# A nanobody against an Asp23/Gls24 family protein

The starting design was a 120-residue nanobody modelled against an Asp23/Gls24 family envelope stress response protein from Bacillota, its CDR3 lying along a target strand.

Target sequence: MAKEFIQLPSRDSLGTINLNRSVFSTIATNVIDETENVQLFEGSKPFKGGVQTRIEDNQLWLTVPVRIQYNTNVTDICASLQNQIFESISYMTDYKPESIEIEVVGFLF

Starting nanobody: EVQLVESGGGVVQPGRSLRLSCAASGFDLSLYFMHWVRQAPGKGLEWIGNIDTEEHQEYNPSLKSLVTISRDDSTNTLYLQMNSLRAEDTAIYYCARLTVGQLEIGFNYWGKGTLVTVSS

Co-folded model of the target and the binder:
Amino acid sequence: MAKEFIQLPSRDSLGTINLNRSVFSTIATNVIDETENVQLFEGSKPFKGGVQTRIEDNQLWLTVPVRIQYNTNVTDICASLQNQIFESISYMTDYKPESIEIEVVGFLF
Amino acid sequence: EVQLVESGGGVVQPGRSLRLSCAASGFDLSLYFMHWVRQAPGKGLEWIGNIDTEEHQEYNPSLKSLVTISRDDSTNTLYLQMNSLRAEDTAIYYCARLTVGQLEIGFNYWGKGTLVTVSS
């Protein structure tokens, strides 16, 4: 069974806090949805789209497939998205992802 | 190690056709969105189009009728067919995976390019 959660250390003896992969993908999706000139790639049948997560050794790797408005600064937009997603996840979950990759799958004209 | 090597460029006359190749090694190119981009002298990068994992293509609307992207999974090779070449098609042509990672600035993988010169 693939890993479905990130485990956070508990500050007391009440147990562990487990964050499902969907927490992270939802946060990333919301950041993209609020960003101008960027559209999350939702997939085309049968290809899966949306924010992809990989959890290995309690480490989270995200891949975010996007279309970007043509004739914009792609590098700056992607770097800004990486930072916004990282900061949002870090703030909301107290967990820092290992990697956030922005995959440019196409452009908006 | 991931490598992309473009080839097939050269000097061609206007109106002719040319097929460029991009040999991929270190990964299976059929598992990724693959792109062709070009850069004319003194200009920025221009996106030509892509091919997805199901062999569906998208193209820059300004080039759609002039280009075709394909791939051969058995040789792990990407192709760009260009028709009715014009002087403004003179550029360095690159194949690429367009990924920006946390520790990298810019696109993650592309080759050194192949020069196409359209000259009468």
């Amino acid at each position: 069974m693939a890993k479905e959660f990130i485990q956070l250390p508990s500050r007391d003896s009440l147990g562990t806090i487990n964050l499902n992969r969907s927490v992270f993908s939802t946060i990333a999706t919301n950041v993209i949805d609020e960003t101008e000139n960027v559209q999350l790639f939702e997939g085309s049948k049968p290809f899966k789209g949306g924010v992809q997560t990989r959890i290995e050794d309690n480490q989270l790797w995200l891949t975010v497939p996007v279309r970007i408005q043509y004739n914009t600064n792609v590098t700056d937009i992607c770097a800004s998205l990486q930072n916004q997603i990282f900061e949002s996840i870090s703030y909301m979950t107290d967990y820092k992802p290992e990697s956030i990759e922005i995959e440019v799958v196409g452009f908006l004209f | 190690e991931v490598q992309l090597v473009e080839s097939g460029g050269g000097v061609v006359q206007p109106g002719r056709s040319l097929r460029l190749s991009c040999a991929a090694s270190g990964f299976d190119l059929s598992l990724y969105f693959m792109h062709w981009v070009r850069q004319a002298p003194g200009k920025g990068l221009e996106w030509i189009g892509n091919i997805d994992t199901e062999e569906h293509q998208e193209y820059n609307p300004s080039l759609k009728s002039l280009v075709t992207i394909s791939r051969d999974d058995s040789t792990n090779t990407l192709y760009l067919q260009m028709n009715s070449l014009r002087a403004e098609d003179t550029a360095i042509y690159y194949c690429a995976r367009l990924t920006v990672g946390q520790l990298e600035i810019g696109f993650n993988y592309w080759g050194k390019g192949t020069l196409v010169t359209v000259s009468s």

Numbering runs sequentially along each chain, not by an antibody scheme. Binder L98 and V100 formed backbone hydrogen bonds with target V104 and I102. CDR1 covered target V105, CDR2 reached the target's P46–F47 loop, and the framework met target Y70, F107 and F109.

All structures and binding effects here were computed, not measured. Each step made one or more swaps in the current lead, the best design up to that point.

## CDR1 and the target strand

The first step, F33Y, added a hydroxyl to a ring resting against target F41 and V105. It hurt predicted binding. The variant could not be placed reliably, leaving the cause open.

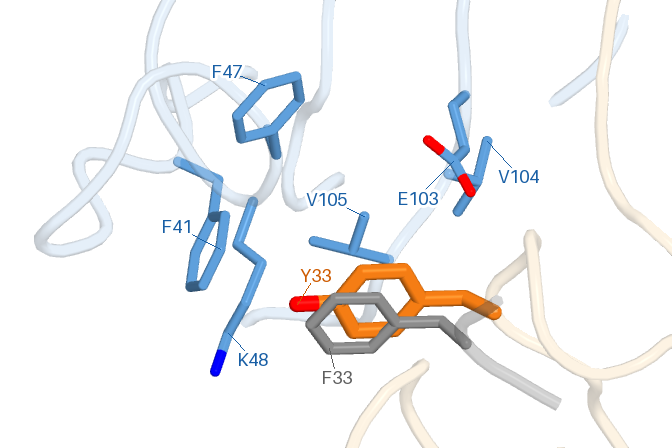
F33Y near target F41, F47 and V105, with the old side chain gray, the new one orange and target residues blue. Each close-up shows one of several predicted models, with close polar atoms joined by dashes; the text follows the consensus of the predictions, so the two can differ.

H35W came with T99L. H35 had touched target V105 and hydrogen-bonded to the backbone of target V104, while T99 lay against target E101. Modelled binding deteriorated sharply. No dependable pose emerged; tryptophan may have crowded the strand, but either swap could have been responsible.

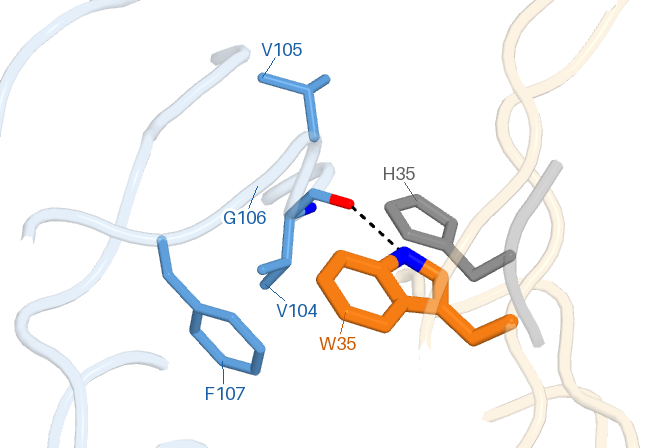
H35W beside target V104, V105 and F107.

## CDR3 between strand and helix

G101V was paired with N108F. The glycine backbone had hydrogen-bonded to target Q82, whereas N108 had no lasting partner on the target. Expected binding increased greatly, and this became the current lead. V101 lay against target E101, while F108 made no consistent contact. Binder D52, T53 and T99 gained hydrogen bonds to target S44, the K45 backbone and E103, respectively, and binder E54 left target P46. Such scattered changes suggested that the nanobody had settled differently, though neither swap could be credited alone.

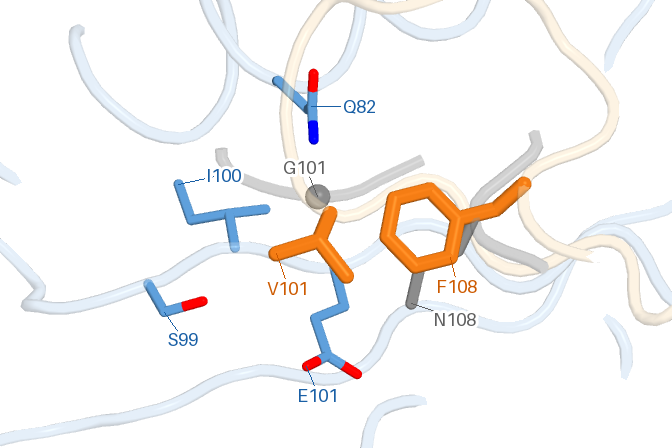
G101V and N108F, shown with target Q82, S99 and E101.

V100W enlarged a residue that touched target C78 and bonded through its backbone to target Q82 and I102. With it introduced, predicted binding improved, and the swap was carried forward. W100 kept the I102 bond, hydrogen-bonded to Q82 and spread over target T75, C78, A79 and I102. Binder F108 also gained contact with target C78 and V104. The broad indole probably covered the junction of helix and strand better than valine could.

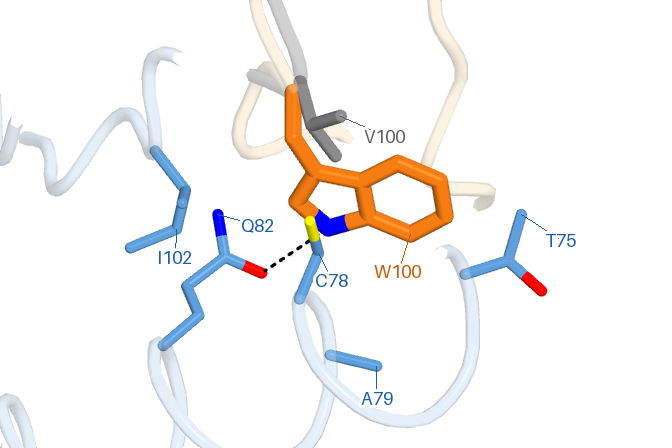
V100W among target T75, C78, A79, Q82 and I102.

## The centre of the interface and its rim

H35V and T99S shortened the histidine contacting target V104 and V105 and the threonine contacting target E101 and E103. The pair was predicted to be strongly destabilizing for binding. Its pose was uncertain, although valine could not have supplied histidine's side-chain hydrogen bond.

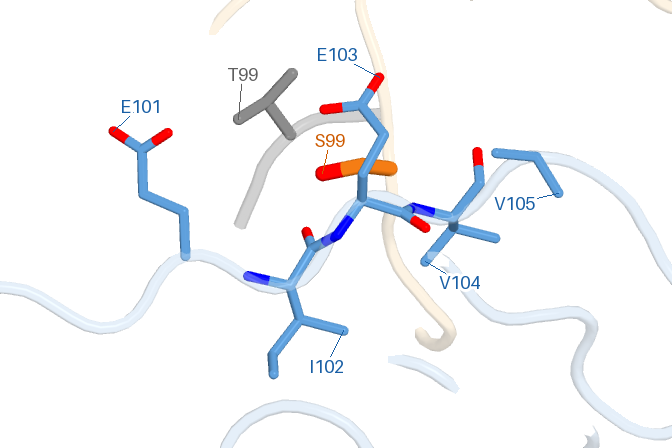
T99S near target E101 and E103, with the variant laid onto the earlier design's pose.

F33Y returned alongside W100L. F33 now touched target F41, F47 and V105, and W100 lay on the target helix. The variant showed a large loss in computed affinity. Y33 met target E103 and V105 but neither phenylalanine, and L100 reached target C78, A79 and Q82 but not T75. Poorer packing at both sites may have contributed.

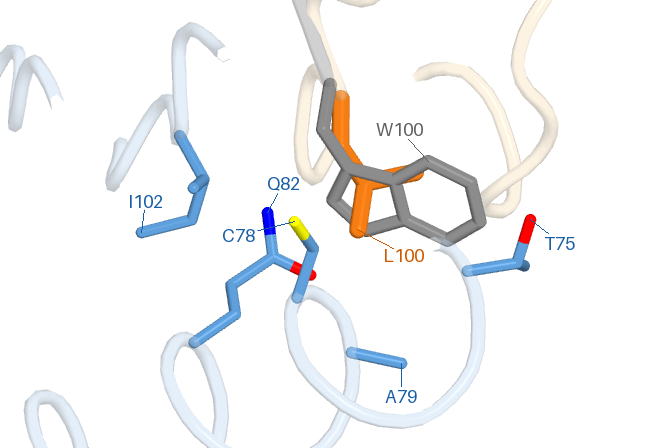
W100L facing target T75, C78, A79 and Q82.

Q102M replaced a glutamine leaning on target Q82. It made little difference to predicted binding and was not kept. Methionine only grazed Q82, suggesting that this contact mattered little.

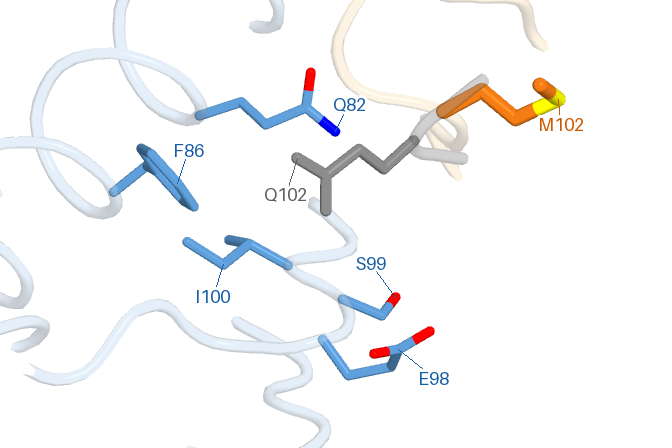
Q102M near target Q82, F86 and S99.

L98K and W100Q altered the leucine lying against target V104 and F107 and the tryptophan on the helix. Modelled binding fell far below that of the current lead. There was no trustworthy pose, but charged and polar groups were plausibly costly to bury against these largely nonpolar surfaces.

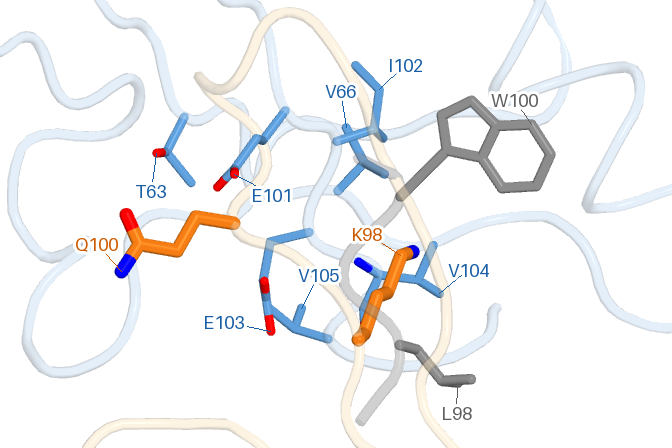
W100Q and L98K near target I102 and V104, with the variant laid onto the earlier design's pose.

F33W enlarged the ring beside target F41, F47 and V105, while E54Y replaced a glutamate resting on target K45. Binding was expected to decrease. Target F47 now met Y54 and binder D52 instead of residue 33, and CDR2 lost its hydrogen bonds to target S44 and K45. The new packing apparently did not repay those losses.

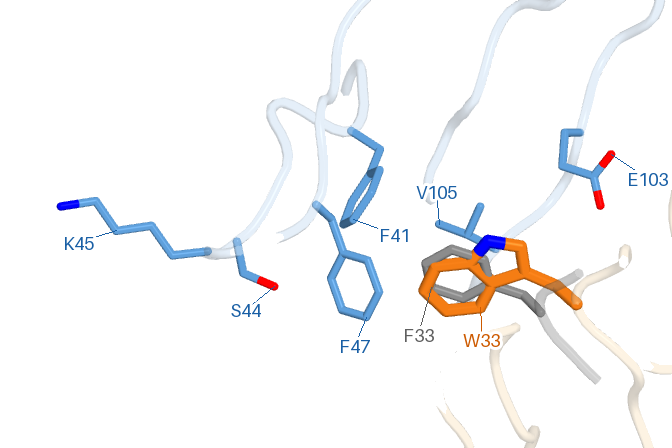
F33W among target F41, F47 and V105.

L98P and W100V changed the residues whose backbones paired with target V104 and I102. Predicted binding was greatly weakened. P98 lay against target E103, V100 only brushed target E101, and the pairing was gone. Valine had supported that pairing in the starting design, so proline, which lacks a backbone NH, was the likelier cause of the disruption.

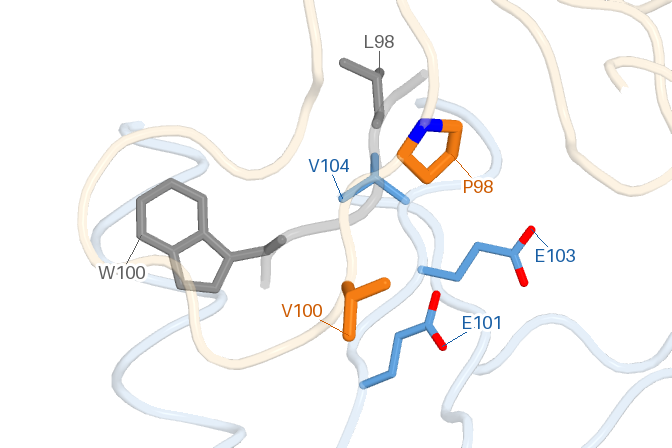
W100V and L98P near target E101, E103 and V104, with the old binder laid onto the new pose.

W100Q, now alone, removed the indole from target T75, C78, A79 and I102. The computed complex was much less favorable. Glutamine still hydrogen-bonded to Q82 and I102 but packed only against C78, and bonds to target S44, K45 and E103 disappeared elsewhere. Tryptophan's advantage therefore seemed to lie in its broad surface.

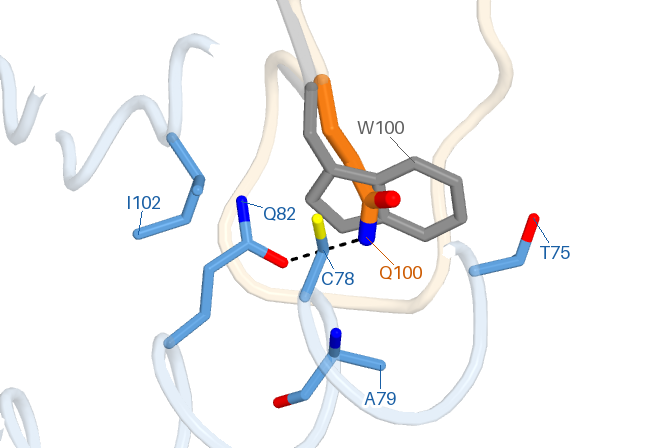
W100Q beside target C78, Q82 and I102.

E54W and T99R replaced the glutamate on target K45 and the threonine hydrogen-bonded to target E103. A large loss in predicted affinity followed. R99 formed a salt bridge with target E101 and W54 touched target P46, but the hydrogen bonds to target E103, S44 and K45 were lost. Matching charges apparently could not offset the disturbed fit.

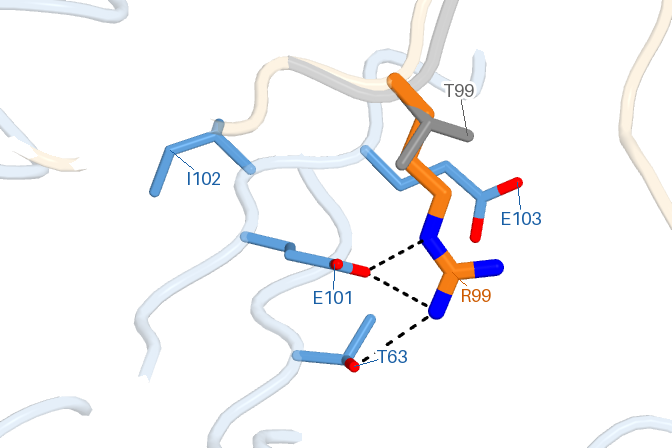
T99R near target E101 and E103.

F33W was next combined with F108Y. F33 had touched target F41, F47 and V105, and F108 had nestled against target V74, C78 and V104. Together they badly hurt modelled binding. No reliable structure explained this, though a tyrosine hydroxyl might have been awkward in that nonpolar patch.

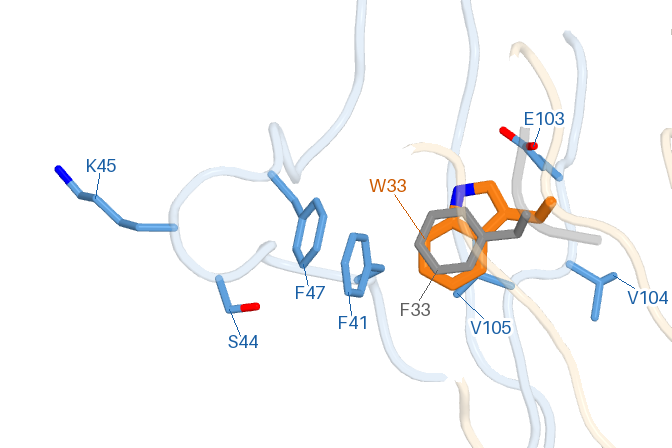
F33W, shown with target F41, F47, E103 and V105.

L98V and T99Y changed neighbours that faced target V104 and F107, and target E101 and E103, respectively. Predicted binding deteriorated severely. Y99 took over leucine's partners, V98 scarcely reached target E103, and binder W100 shifted from target A79 and Q82 toward V74 and V104. CDR3 appeared to have slipped along the strand.

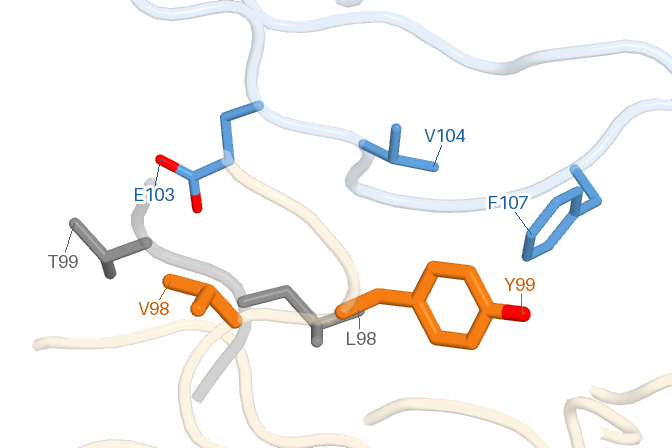
T99Y and L98V near target E103, V104 and F107, with the old binder laid onto the new pose.

V101K put a positive charge where valine touched target E101. Binding was expected to stay level, and the current lead was retained. Lysine preserved the contact and added a salt bridge to that glutamate, a gain perhaps cancelled by the cost of desolvating and ordering its side chain.

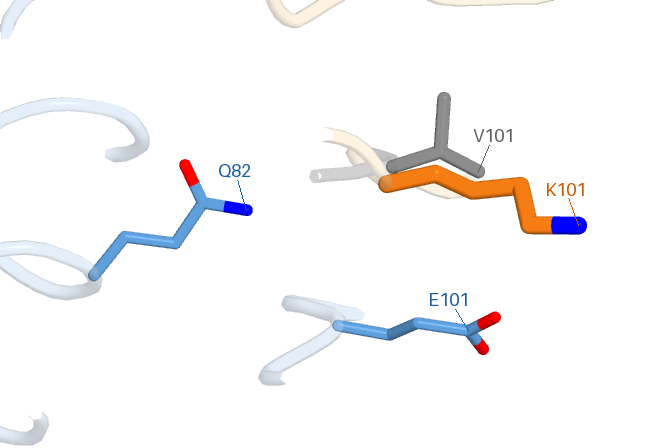
V101K beside target Q82 and E101.

## The CDR2 flank

E58P removed a glutamate that formed a salt bridge with target R67. Computed binding was much weakened. Proline found no stable partner on the target, and binder W47 lost its packing against target Y70. The charge pair probably mattered, although proline may also have distorted the backbone.

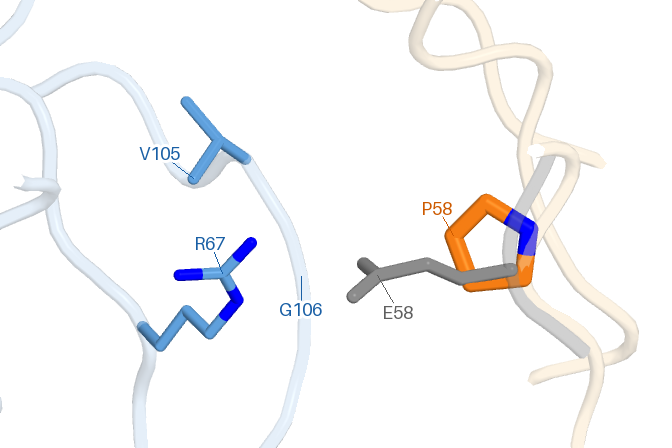
E58P near target R67, V105 and G106.

N50D and D52L changed residues hydrogen-bonded to the target's V105 backbone and S44, respectively. The predicted effect on binding was unfavorable. D50 only skimmed target V105 and G106, while L52 and binder T53 met target F47, which parted from binder F33. T53 also lost its bond to target K45. Unlike asparagine, charged aspartate has no side-chain donor, and leucine's side chain cannot hydrogen-bond, so lost polar contacts were a plausible cause.

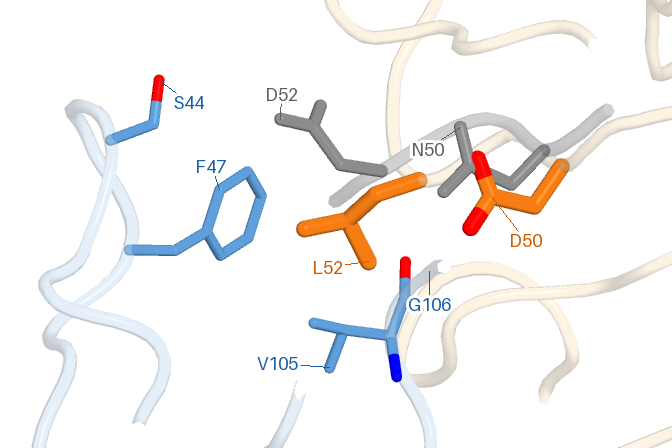
N50D and D52L with target S44, F47, V105 and G106.

## The interface as a whole

The best design overall carried G101V, N108F and V100W. It was predicted to bind far better than the starting nanobody, with a confidently modelled interface.

Final nanobody: EVQLVESGGGVVQPGRSLRLSCAASGFDLSLYFMHWVRQAPGKGLEWIGNIDTEEHQEYNPSLKSLVTISRDDSTNTLYLQMNSLRAEDTAIYYCARLTWVQLEIGFFYWGKGTLVTVSS

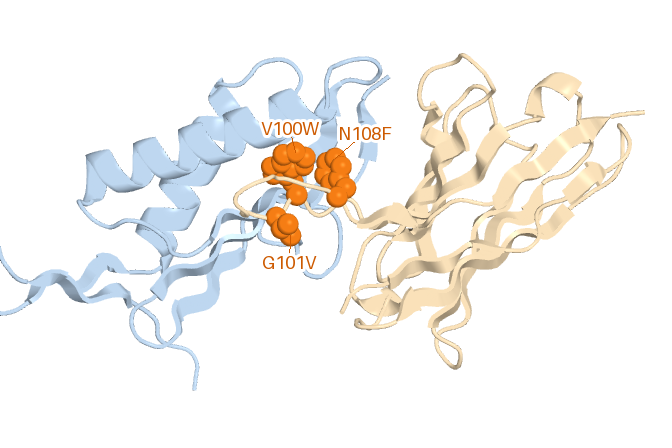
The final complex, with the target pale blue, the binder pale orange and the side chains that differ from the start as orange spheres.

The predictions favored a binder that paired its backbone with target I102 and V104 and covered the nonpolar surface alongside. The clearest preference was for tryptophan at binder position 100, against the target helix. Leucine at 98 and phenylalanine at 108 completed that packing, and threonine at 99 offered a compact hydrogen-bonding partner to target E103, though these were varied only in pairs. Position 101 accepted valine or lysine, and 102 glutamine or methionine.

Around this core, the models favored phenylalanine at binder 33, the hydrogen-bonding side chains of H35, N50 and D52, and glutamate at 58 opposite target R67. Binder W47, N60 and P61 contacted the target throughout but were never varied. The predictions disfavored designs with a larger ring at 33, a smaller residue at 100, proline at 58 or 98, or added bulk that cost the hydrogen bonds to target S44, K45 and E103.